# A nanobody against a Parcubacteria acylphosphatase

The target is acylphosphatase from the Parcubacteria group.

Target sequence: MRKRVKIRVFGRVQGVFFRTNAKTLAQELALSGWVRNKPDGSVGIEVEGDVTALSQFFDWCKQGTRYAKVERIESQEIPCEYSKDFCIL

Starting nanobody, numbered sequentially along the chain: QVQLQESGGGLVQPGGSLRLSCAASGSISGINLYGWYRQAPGKQRELVAAITSSGFRVYADSVKGRFTISRDNAKNTVYLQMNSLKPEDTAVYYCTALDLYYGRRYWGQGTQVTVSS

In silico complex, binder last:
Amino acid sequence: MRKRVKIRVFGRVQGVFFRTNAKTLAQELALSGWVRNKPDGSVGIEVEGDVTALSQFFDWCKQGTRYAKVERIESQEIPCEYSKDFCIL
Amino acid sequence: QVQLQESGGGLVQPGGSLRLSCAASGSISGINLYGWYRQAPGKQRELVAAITSSGFRVYADSVKGRFTISRDNAKNTVYLQMNSLKPEDTAVYYCTALDLYYGRRYWGQGTQVTVSS
Repeated sequence: MRKRVKIRVFGRVQGVFFRTNAKTLAQELALSGWVRNKPDGSVGIEVEGDVTALSQFFDWCKQGTRYAKVERIESQEIPCEYSKDFCIL
Repeated sequence: QVQLQESGGGLVQPGGSLRLSCAASGSISGINLYGWYRQAPGKQRELVAAITSSGFRVYADSVKGRFTISRDNAKNTVYLQMNSLKPEDTAVYYCTALDLYYGRRYWGQGTQVTVSS
């Protein structure tokens, strides 16, 4: 089952390799979408693929990298775009 | 530091089977994902299969239904069972491990698989 999810990650999450590792994991899980830093200091993500792979990706977002401190995550299902790549914006 | 040692490659006839093993040692408690990549002559290295620490499995379309990735946590070993082998499966197969906490990917030395009559 394919879904697309919009995720917003709050905390000390910029400048901590969050986007680089998100891209690496998404590619290994065959997920598509994008990740970017937001002006308010959060990280914005759209990620699409198999619902089980999305669950693995979301669980990683809760933990983040060695240098990150994830304080809060928001998520919302959105319509699929059937994109093929995962990019850092 | 993580060390990966592959074994189980060899020469096999089309339709045959092989089982690759990858023994992991070192600082492996933080590994998020193990996987197998392959590289055929003149081609780019490509993902074959991956398995997460929670047991979620991913397969390339070209191997679905023929290959099975698995792991034995007691032995810290990852396996690739390859059935119904075809000449196009001929490649060097590499074990990989991904540590997203430190942003590090580890590779084995590779094991040759040759499918030829």

However plausible they look, the structures and binding effects here are computed predictions, not measurements.

## The CDR loops and target Glu28, Leu29 and Arg66

With L33A, F56L, Y101G and Y102A introduced, predicted affinity falls far below that of the starting design, our incumbent. In the incumbent, binder Leu33 rests on target Glu28, and binder Phe56 covers target Leu29, Thr52, Ala53 and Gln56. In CDR3, Tyr101 lies against target Thr65 and Arg66, and binder Tyr102 also leans on that arginine. Every swap shrinks a side chain, so lost packing is a reasonable guess, but the mutant cannot be placed reliably and no single swap can be blamed.

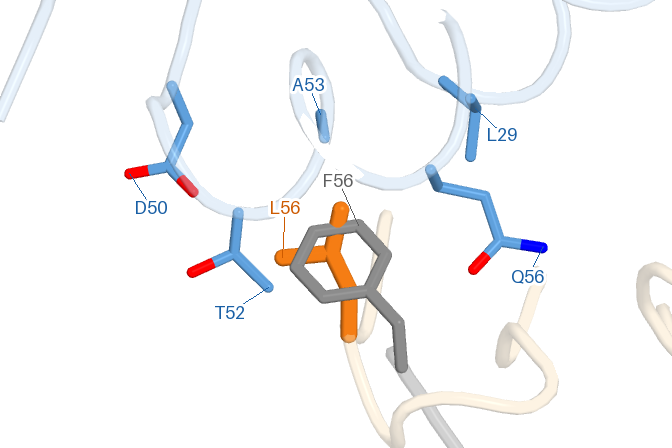
F56L, with the old side chain gray, the new one orange, and target Leu29, Asp50, Thr52, Ala53 and Gln56 blue. Throughout, dashed lines are the polar contacts of just the one model drawn; the discussion ignores those that don't recur across predictions.

The F56S, L100Y, Y101L, R105Y mutant is one to drop, as it is predicted to bind far worse. Binder Leu100 normally sits among target Asn21, Thr24, Leu25 and Trp60, while binder Arg105 forms a salt bridge with target Glu28. Tyrosines could crowd the first site and cannot supply the charge at the second, and the binder also gives up its rings at 56 and 101. Without a dependable model, these remain possibilities.

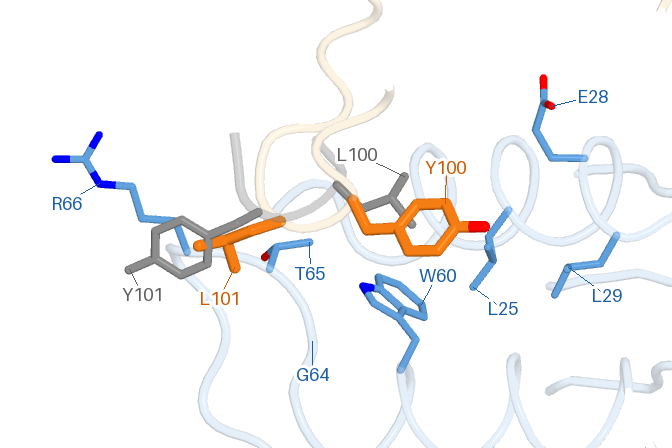
L100Y and Y101L laid onto the earlier pose, near target Leu25, Trp60, Thr65 and Arg66.

Putting L98F and R105E on the binder sharply decreases computed affinity relative to the incumbent. Binder Leu98 fits against target Thr24 and Glu28, where phenylalanine may be too bulky. Glutamate at 105 would face Glu28 with a like charge, turning attraction into repulsion. Either could do the damage, and no clear binding mode emerges.

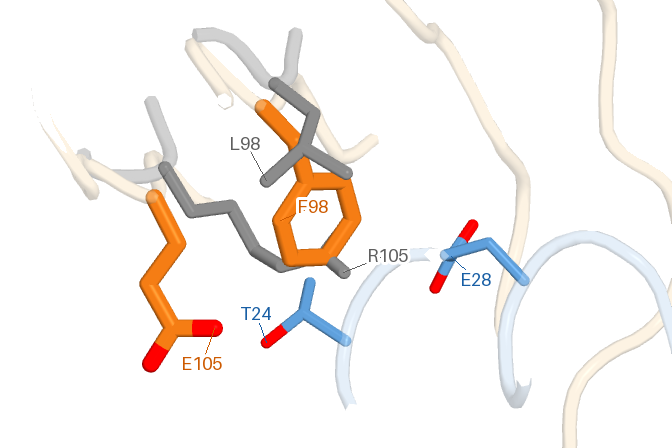
L98F and R105E beside target Thr24 and Glu28.

The modeled complex suggests that Y101G leaves binding about where it is, so the incumbent stays. The ring's packing on target Thr65 and Arg66 disappears, but glycine keeps the hydrogen bond between its backbone and that of Arg66. That bond needs no side chain, which may be why so drastic a truncation is tolerated.

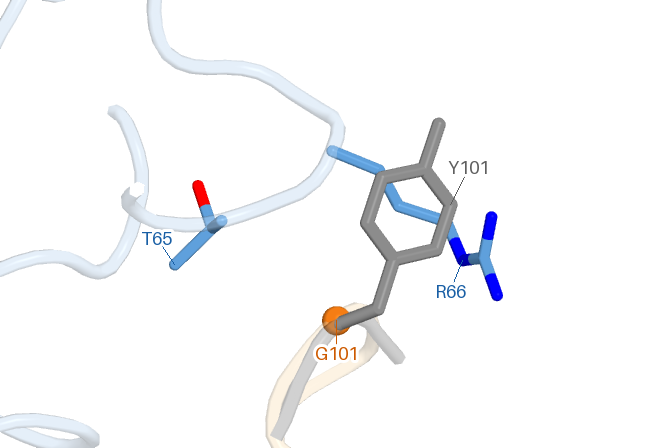
Y101G beside target Thr65 and Arg66.

With A50P, L98Q, Y101F and Y102L introduced, expected affinity falls. Binder Ala50 only grazes target Glu28, but proline there could distort the strand leading into the CDR2 loop. Glutamine makes binder position 98 polar, and the other swaps alter both tyrosines lying on target Arg66. The mutant's placement is uncertain, and these effects cannot be separated.

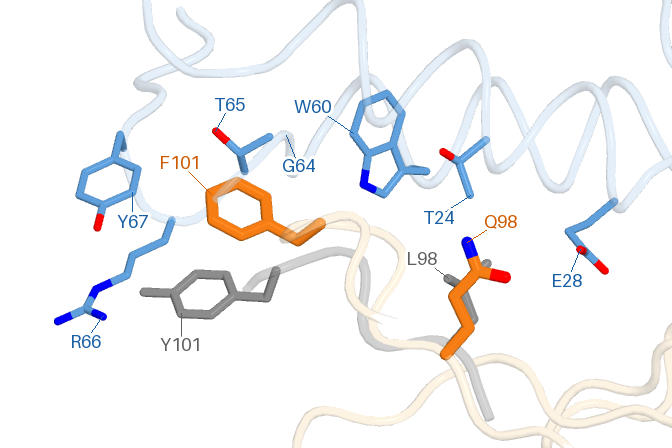
Y101F and L98Q overlaid on the earlier pose, near target Thr24, Glu28, Thr65 and Arg66.

The L33M, T52R mutant is predicted to bind worse and is set aside. The binder's Thr52 makes a hydrogen bond to target Gln56, and its Leu33 packs against target Glu28. Both replacements are longer and more flexible, and may be awkward to accommodate, though there is no trustworthy pose to confirm that.

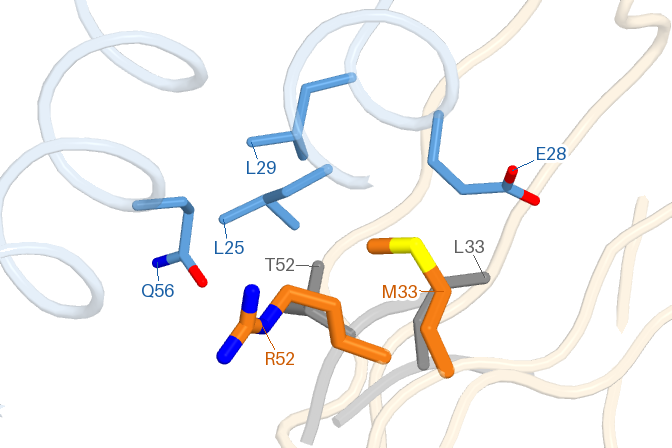
T52R and L33M with target Leu25, Glu28, Leu29 and Gln56.

With F56L and Y101G on the binder, computed affinity roughly matches the incumbent's, and neither swap is kept. Binder Leu56 still meets target Thr52, Ala53 and Gln56, though it no longer reaches Leu29, and binder Gly101 retains the backbone bond to target Arg66. Since this pair is tolerated, the first mutant's large predicted loss probably involves L33A or Y102A, alone or in combination with the rest.

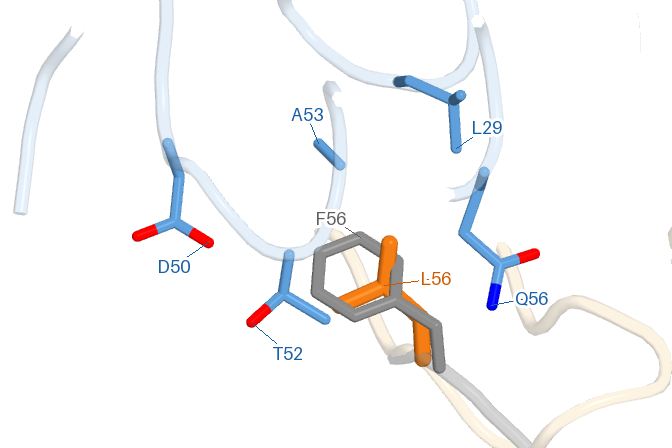
F56L facing target Leu29, Asp50, Thr52, Ala53 and Gln56.

Modeling suggests that F56L, V58I, Y101G and Y102T together loosen binding greatly, and it yields no settled pose. Only V58I and Y102T distinguish this mutant from the previous one. Isoleucine adds bulk where binder Val58 touches target Leu29, and threonine removes the ring that binder Tyr102 lays on target Arg66. Stripping both neighboring tyrosines may leave that arginine too little to hold, but the isoleucine could equally be responsible.

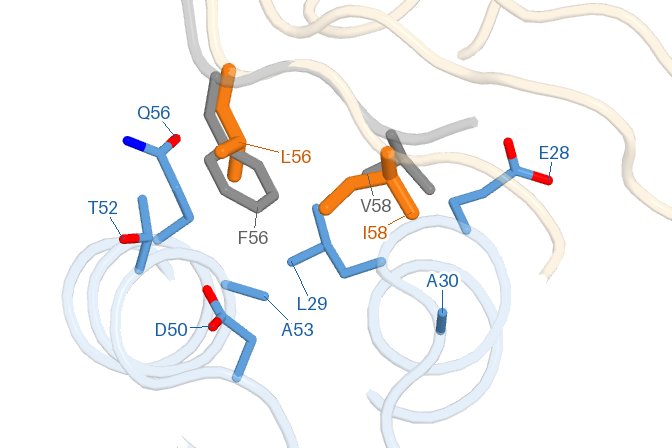
F56L and V58I near target Leu29, Ala30, Thr52, Ala53 and Gln56.

## Around target Asn21 and along its helix

With S54D and G103S introduced, predicted affinity rises, and this mutant becomes the incumbent. Binder Gly103 hardly reaches target Asn21, whereas serine hydrogen-bonds to it, and the backbone of binder Leu100 gains a bond to the same residue. Binder Asp54 keeps the old serine's hydrogen bond to target Gln56 and adds packing, although it sits near the like charge of target Asp59. The new bonds to Asn21 are an attractive explanation, but neither swap is tested alone.

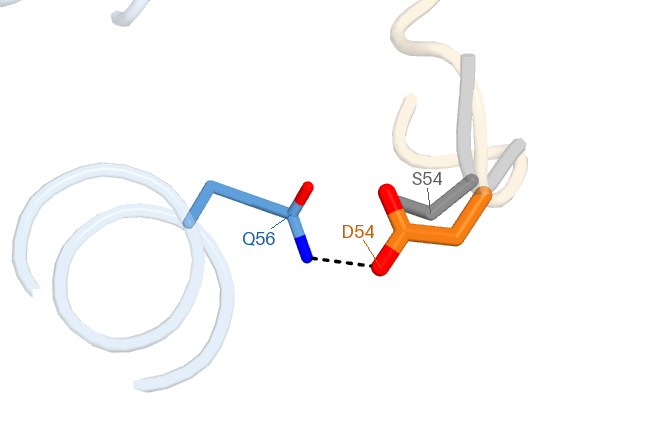
S54D beside target Gln56.

The S103Q mutant is expected to bind worse, so serine stays. Glutamine packs against target Phe17 and Asn21 but loses the hydrogen bond to Asn21. Apparently a short hydroxyl at a suitable distance is worth more here than the added surface of a long, flexible amide.

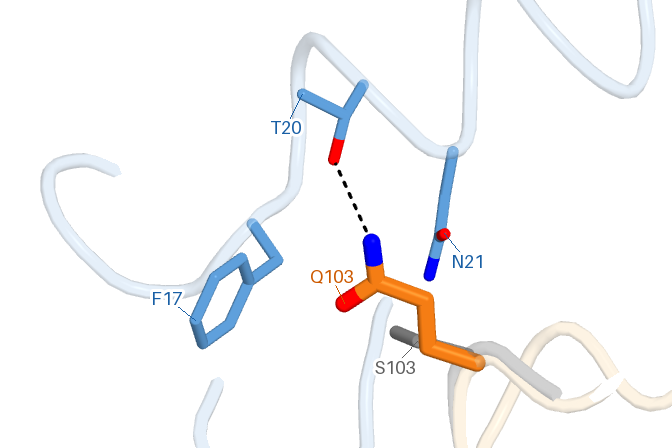
S103Q with target Phe17, Thr20 and Asn21.

Placing L33Y, F56L, Y101S and S103H on the binder takes computed affinity far below the incumbent's. Histidine replaces the serine that bonds to target Asn21, and tyrosine brings a large ring to the spot beside target Glu28. Meanwhile binder positions 56 and 101 lose their aromatic surfaces. Crowding in some places and gaps in others would fit, but the complex is too uncertain to show either.

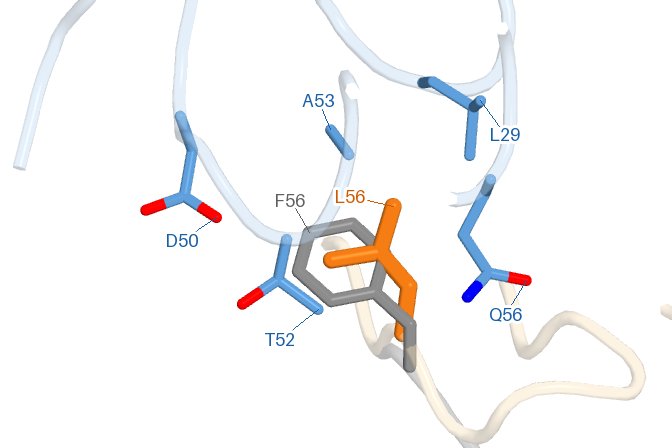
F56L laid onto the earlier pose, with target Leu29, Asp50, Thr52, Ala53 and Gln56.

The model suggests that A50Y, T52G, L98S and Y101E loosen binding severely. On the binder, Ala50 becomes much larger, Thr52 loses the hydroxyl that bonds to target Gln56, and Leu98 loses the hydrophobic bulk that meets target Thr24. Glutamate at 101 could in principle pair with target Arg66, but no credible arrangement is found, and the cause stays unassigned.

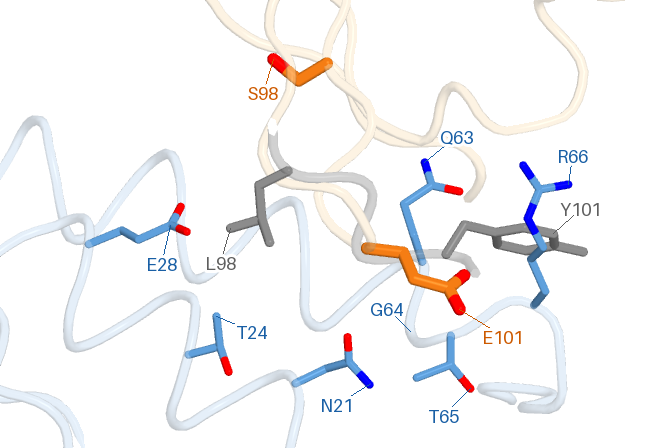
Y101E and L98S near target Thr24, Glu28, Gln63, Thr65 and Arg66.

With N32S and L100I introduced, predicted affinity falls steeply and the pose becomes ill-defined. Binder Asn32 merely brushes target Trp60, whereas binder Leu100 nestles among target Asn21, Thr24, Leu25 and Trp60. Isoleucine has the same volume but branches closer to the backbone, which could spoil both that fit and the backbone bond to Asn21. That makes L100I the likelier cause, although N32S might disturb CDR1.

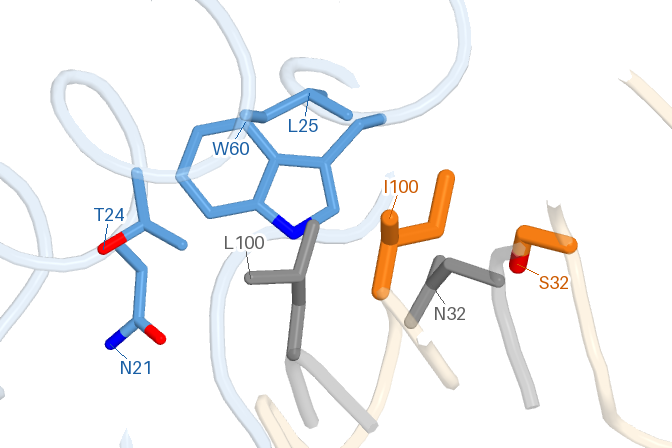
L100I and N32S with target Asn21, Thr24, Leu25 and Trp60.

The L33I, R105Y mutant binds worse in the model and is dropped. Binder Ile33 reaches target Leu29 as well as Glu28, and binder Leu47 now touches Glu28 too. Binder Tyr105 packs on target Thr24 and Glu28 and hydrogen-bonds to the glutamate, but the salt bridge is gone. Binder Leu100 also slips off target Thr24, and binder Tyr101 off target Gln63. The new contacts seem not to repay these losses, even with binder Asp54 moved clear of target Asp59.

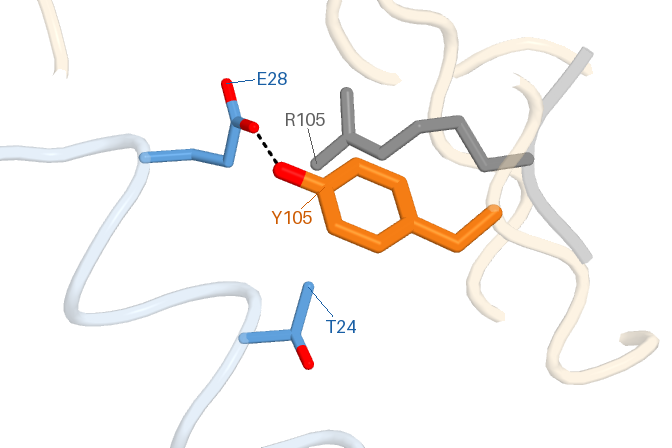
R105Y beside target Thr24 and Glu28.

## The target loops at Asp50 and Arg66

With F56Y on the binder, computed affinity increases, giving a new incumbent. The ring still covers target Leu29, Thr52 and Ala53 and now meets Gln56, while simple packing against target Asp50 becomes a hydrogen bond. Binder Tyr101 loses its touch on target Gln63. This swap stands alone and so earns the credit, probably because tyrosine preserves the hydrophobic cover while offering a hydroxyl to the polar edge of the patch.

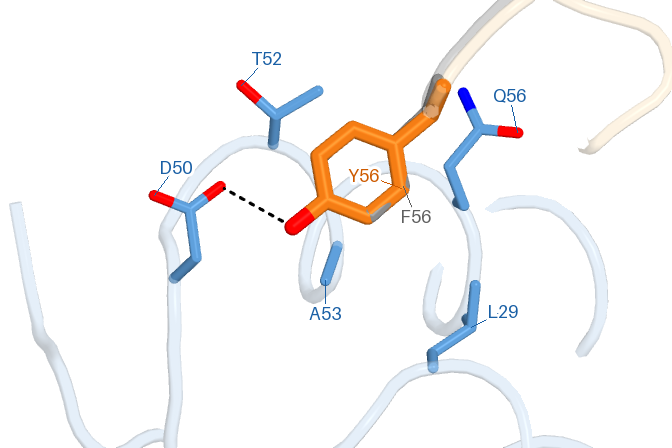
F56Y with target Leu29, Asp50, Thr52, Ala53 and Gln56.

The modeled complex suggests that D99L and Y101W tighten binding, and both are carried forward. Binder Trp101 keeps the backbone bond to target Arg66 and extends the packing from Thr65 and Arg66 to Gln63 and Gly64. The broad indole may gain something that tyrosine, seemingly dispensable earlier, does not. Binder position 99 has no stable target contact before or after, but removing its charge could affect the loop, so tryptophan cannot take sole credit.

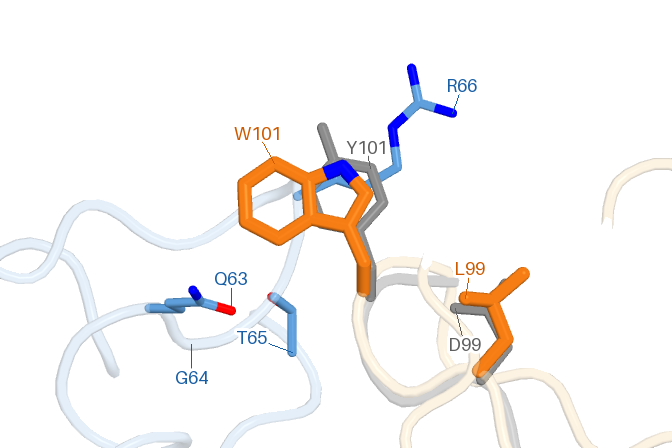
Y101W and D99L with target Gln63, Gly64, Thr65 and Arg66.

With L33V, T52A, D54G and Y102D introduced, predicted affinity rises, and all four enter the incumbent. Binder Asp102 replaces ring packing on target Arg66 with a salt bridge, and binder Val33 still rests on target Glu28. In CDR2, Ala52 gives up the threonine's hydrogen bond to target Gln56, while Gly54 bonds to that glutamine through its backbone. Binder Tyr56 trades its hydrogen bond to target Asp50 for packing, and binder Tyr37 loses packing on Glu28. The charge pair, which alanine, leucine and threonine at 102 could not offer, plausibly outweighs these losses, but its share is not isolated.

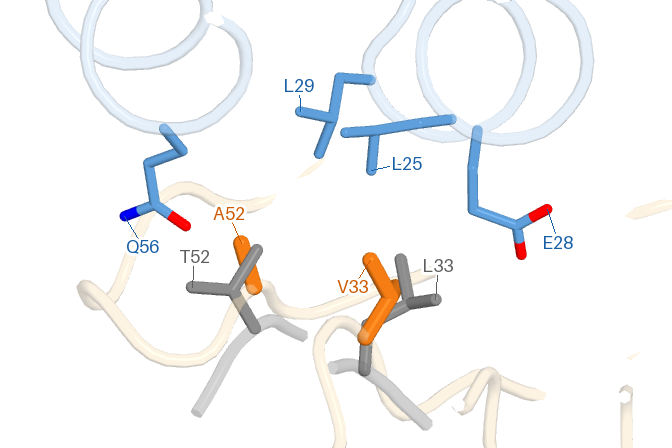
L33V and T52A near target Leu25, Glu28, Leu29 and Gln56.

## The helical face at target Leu25 and Leu29

The A52M, V58N mutant is predicted to bind worse and is not kept. Binder Met52 packs on target Leu25, Leu29 and Gln56, where alanine makes only glancing contact. Binder Asn58 gains a hydrogen bond to the backbone of target Glu28 but surrenders valine's packing on Leu29 and Ala30. The contacts alone do not explain the decline; stripping water from an amide or confining a flexible methionine may cost more than it returns.

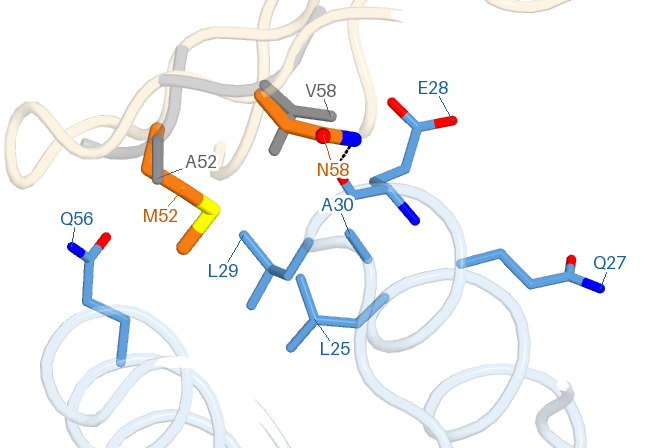
V58N and A52M near target Leu25, Glu28, Leu29, Ala30 and Gln56.

Putting L98Y and L100N on the binder greatly decreases expected affinity, leaving the incumbent in place. Binder Leu98 lies on target Thr24, and binder Leu100 against target Asn21, Leu25 and Trp60. Tyrosine may be too large for the first site and asparagine too polar for the second, though no reliable complex is available to check.

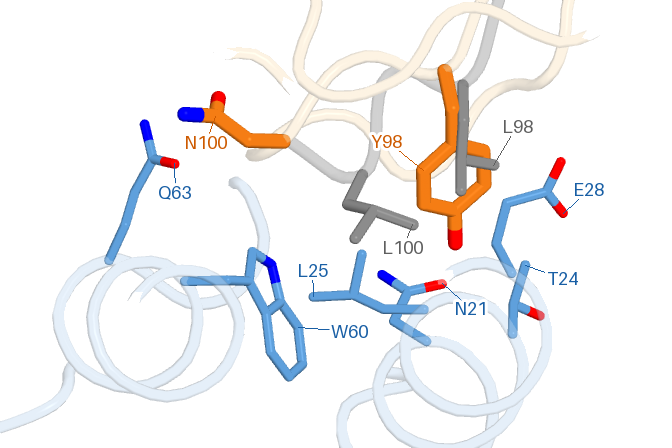
L100N and L98Y overlaid on the earlier pose, near target Asn21, Thr24, Leu25 and Trp60.

## The whole interface

The best design carries L33V, T52A, S54G, F56Y, D99L, Y101W, Y102D and G103S. It is predicted to bind far better than the starting nanobody, and its interface is modeled with confidence.

Final sequence: QVQLQESGGGLVQPGGSLRLSCAASGSISGINVYGWYRQAPGKQRELVAAIASGGYRVYADSVKGRFTISRDNAKNTVYLQMNSLKPEDTAVYYCTALLLWDSRRYWGQGTQVTVSS

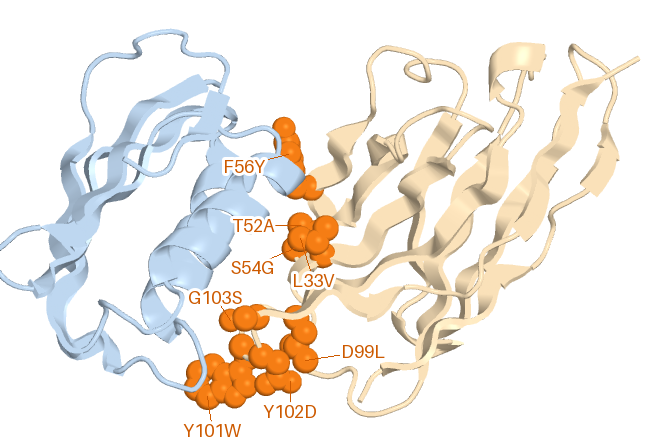
The final complex, with the target pale blue, the binder pale orange and side chains that differ from the start as orange spheres.

In CDR3, the predictions favor leucine at 100 against target Leu25 and Trp60, leucine at 98 on target Thr24, and a small hydrogen-bonding serine at 103 for target Asn21. They favor complementary charges, with binder Arg105 opposite target Glu28 and binder Asp102 opposite target Arg66. Binder position 101 pairs its backbone with that arginine's; glycine is tolerated, but the best design spreads a tryptophan along the target loop.

In CDR2, they favor tyrosine at 56 over target Leu29, Asp50, Thr52 and Ala53, with valine at 58 on target Leu29 and Ala30. Small residues suit binder positions 52 and 54, where a backbone bond from 54 serves target Gln56. A compact aliphatic residue at binder position 33 and a hydrogen bond from framework Tyr37 complete the setting around target Glu28.

The predictions disfavor lengthening binder Ser103. On the weaker evidence of combined swaps, they also disfavor replacing the binder's Leu98 or Leu100, removing the positive charge at 105, putting long side chains at 52, or trimming 102 without giving target Arg66 a charged partner.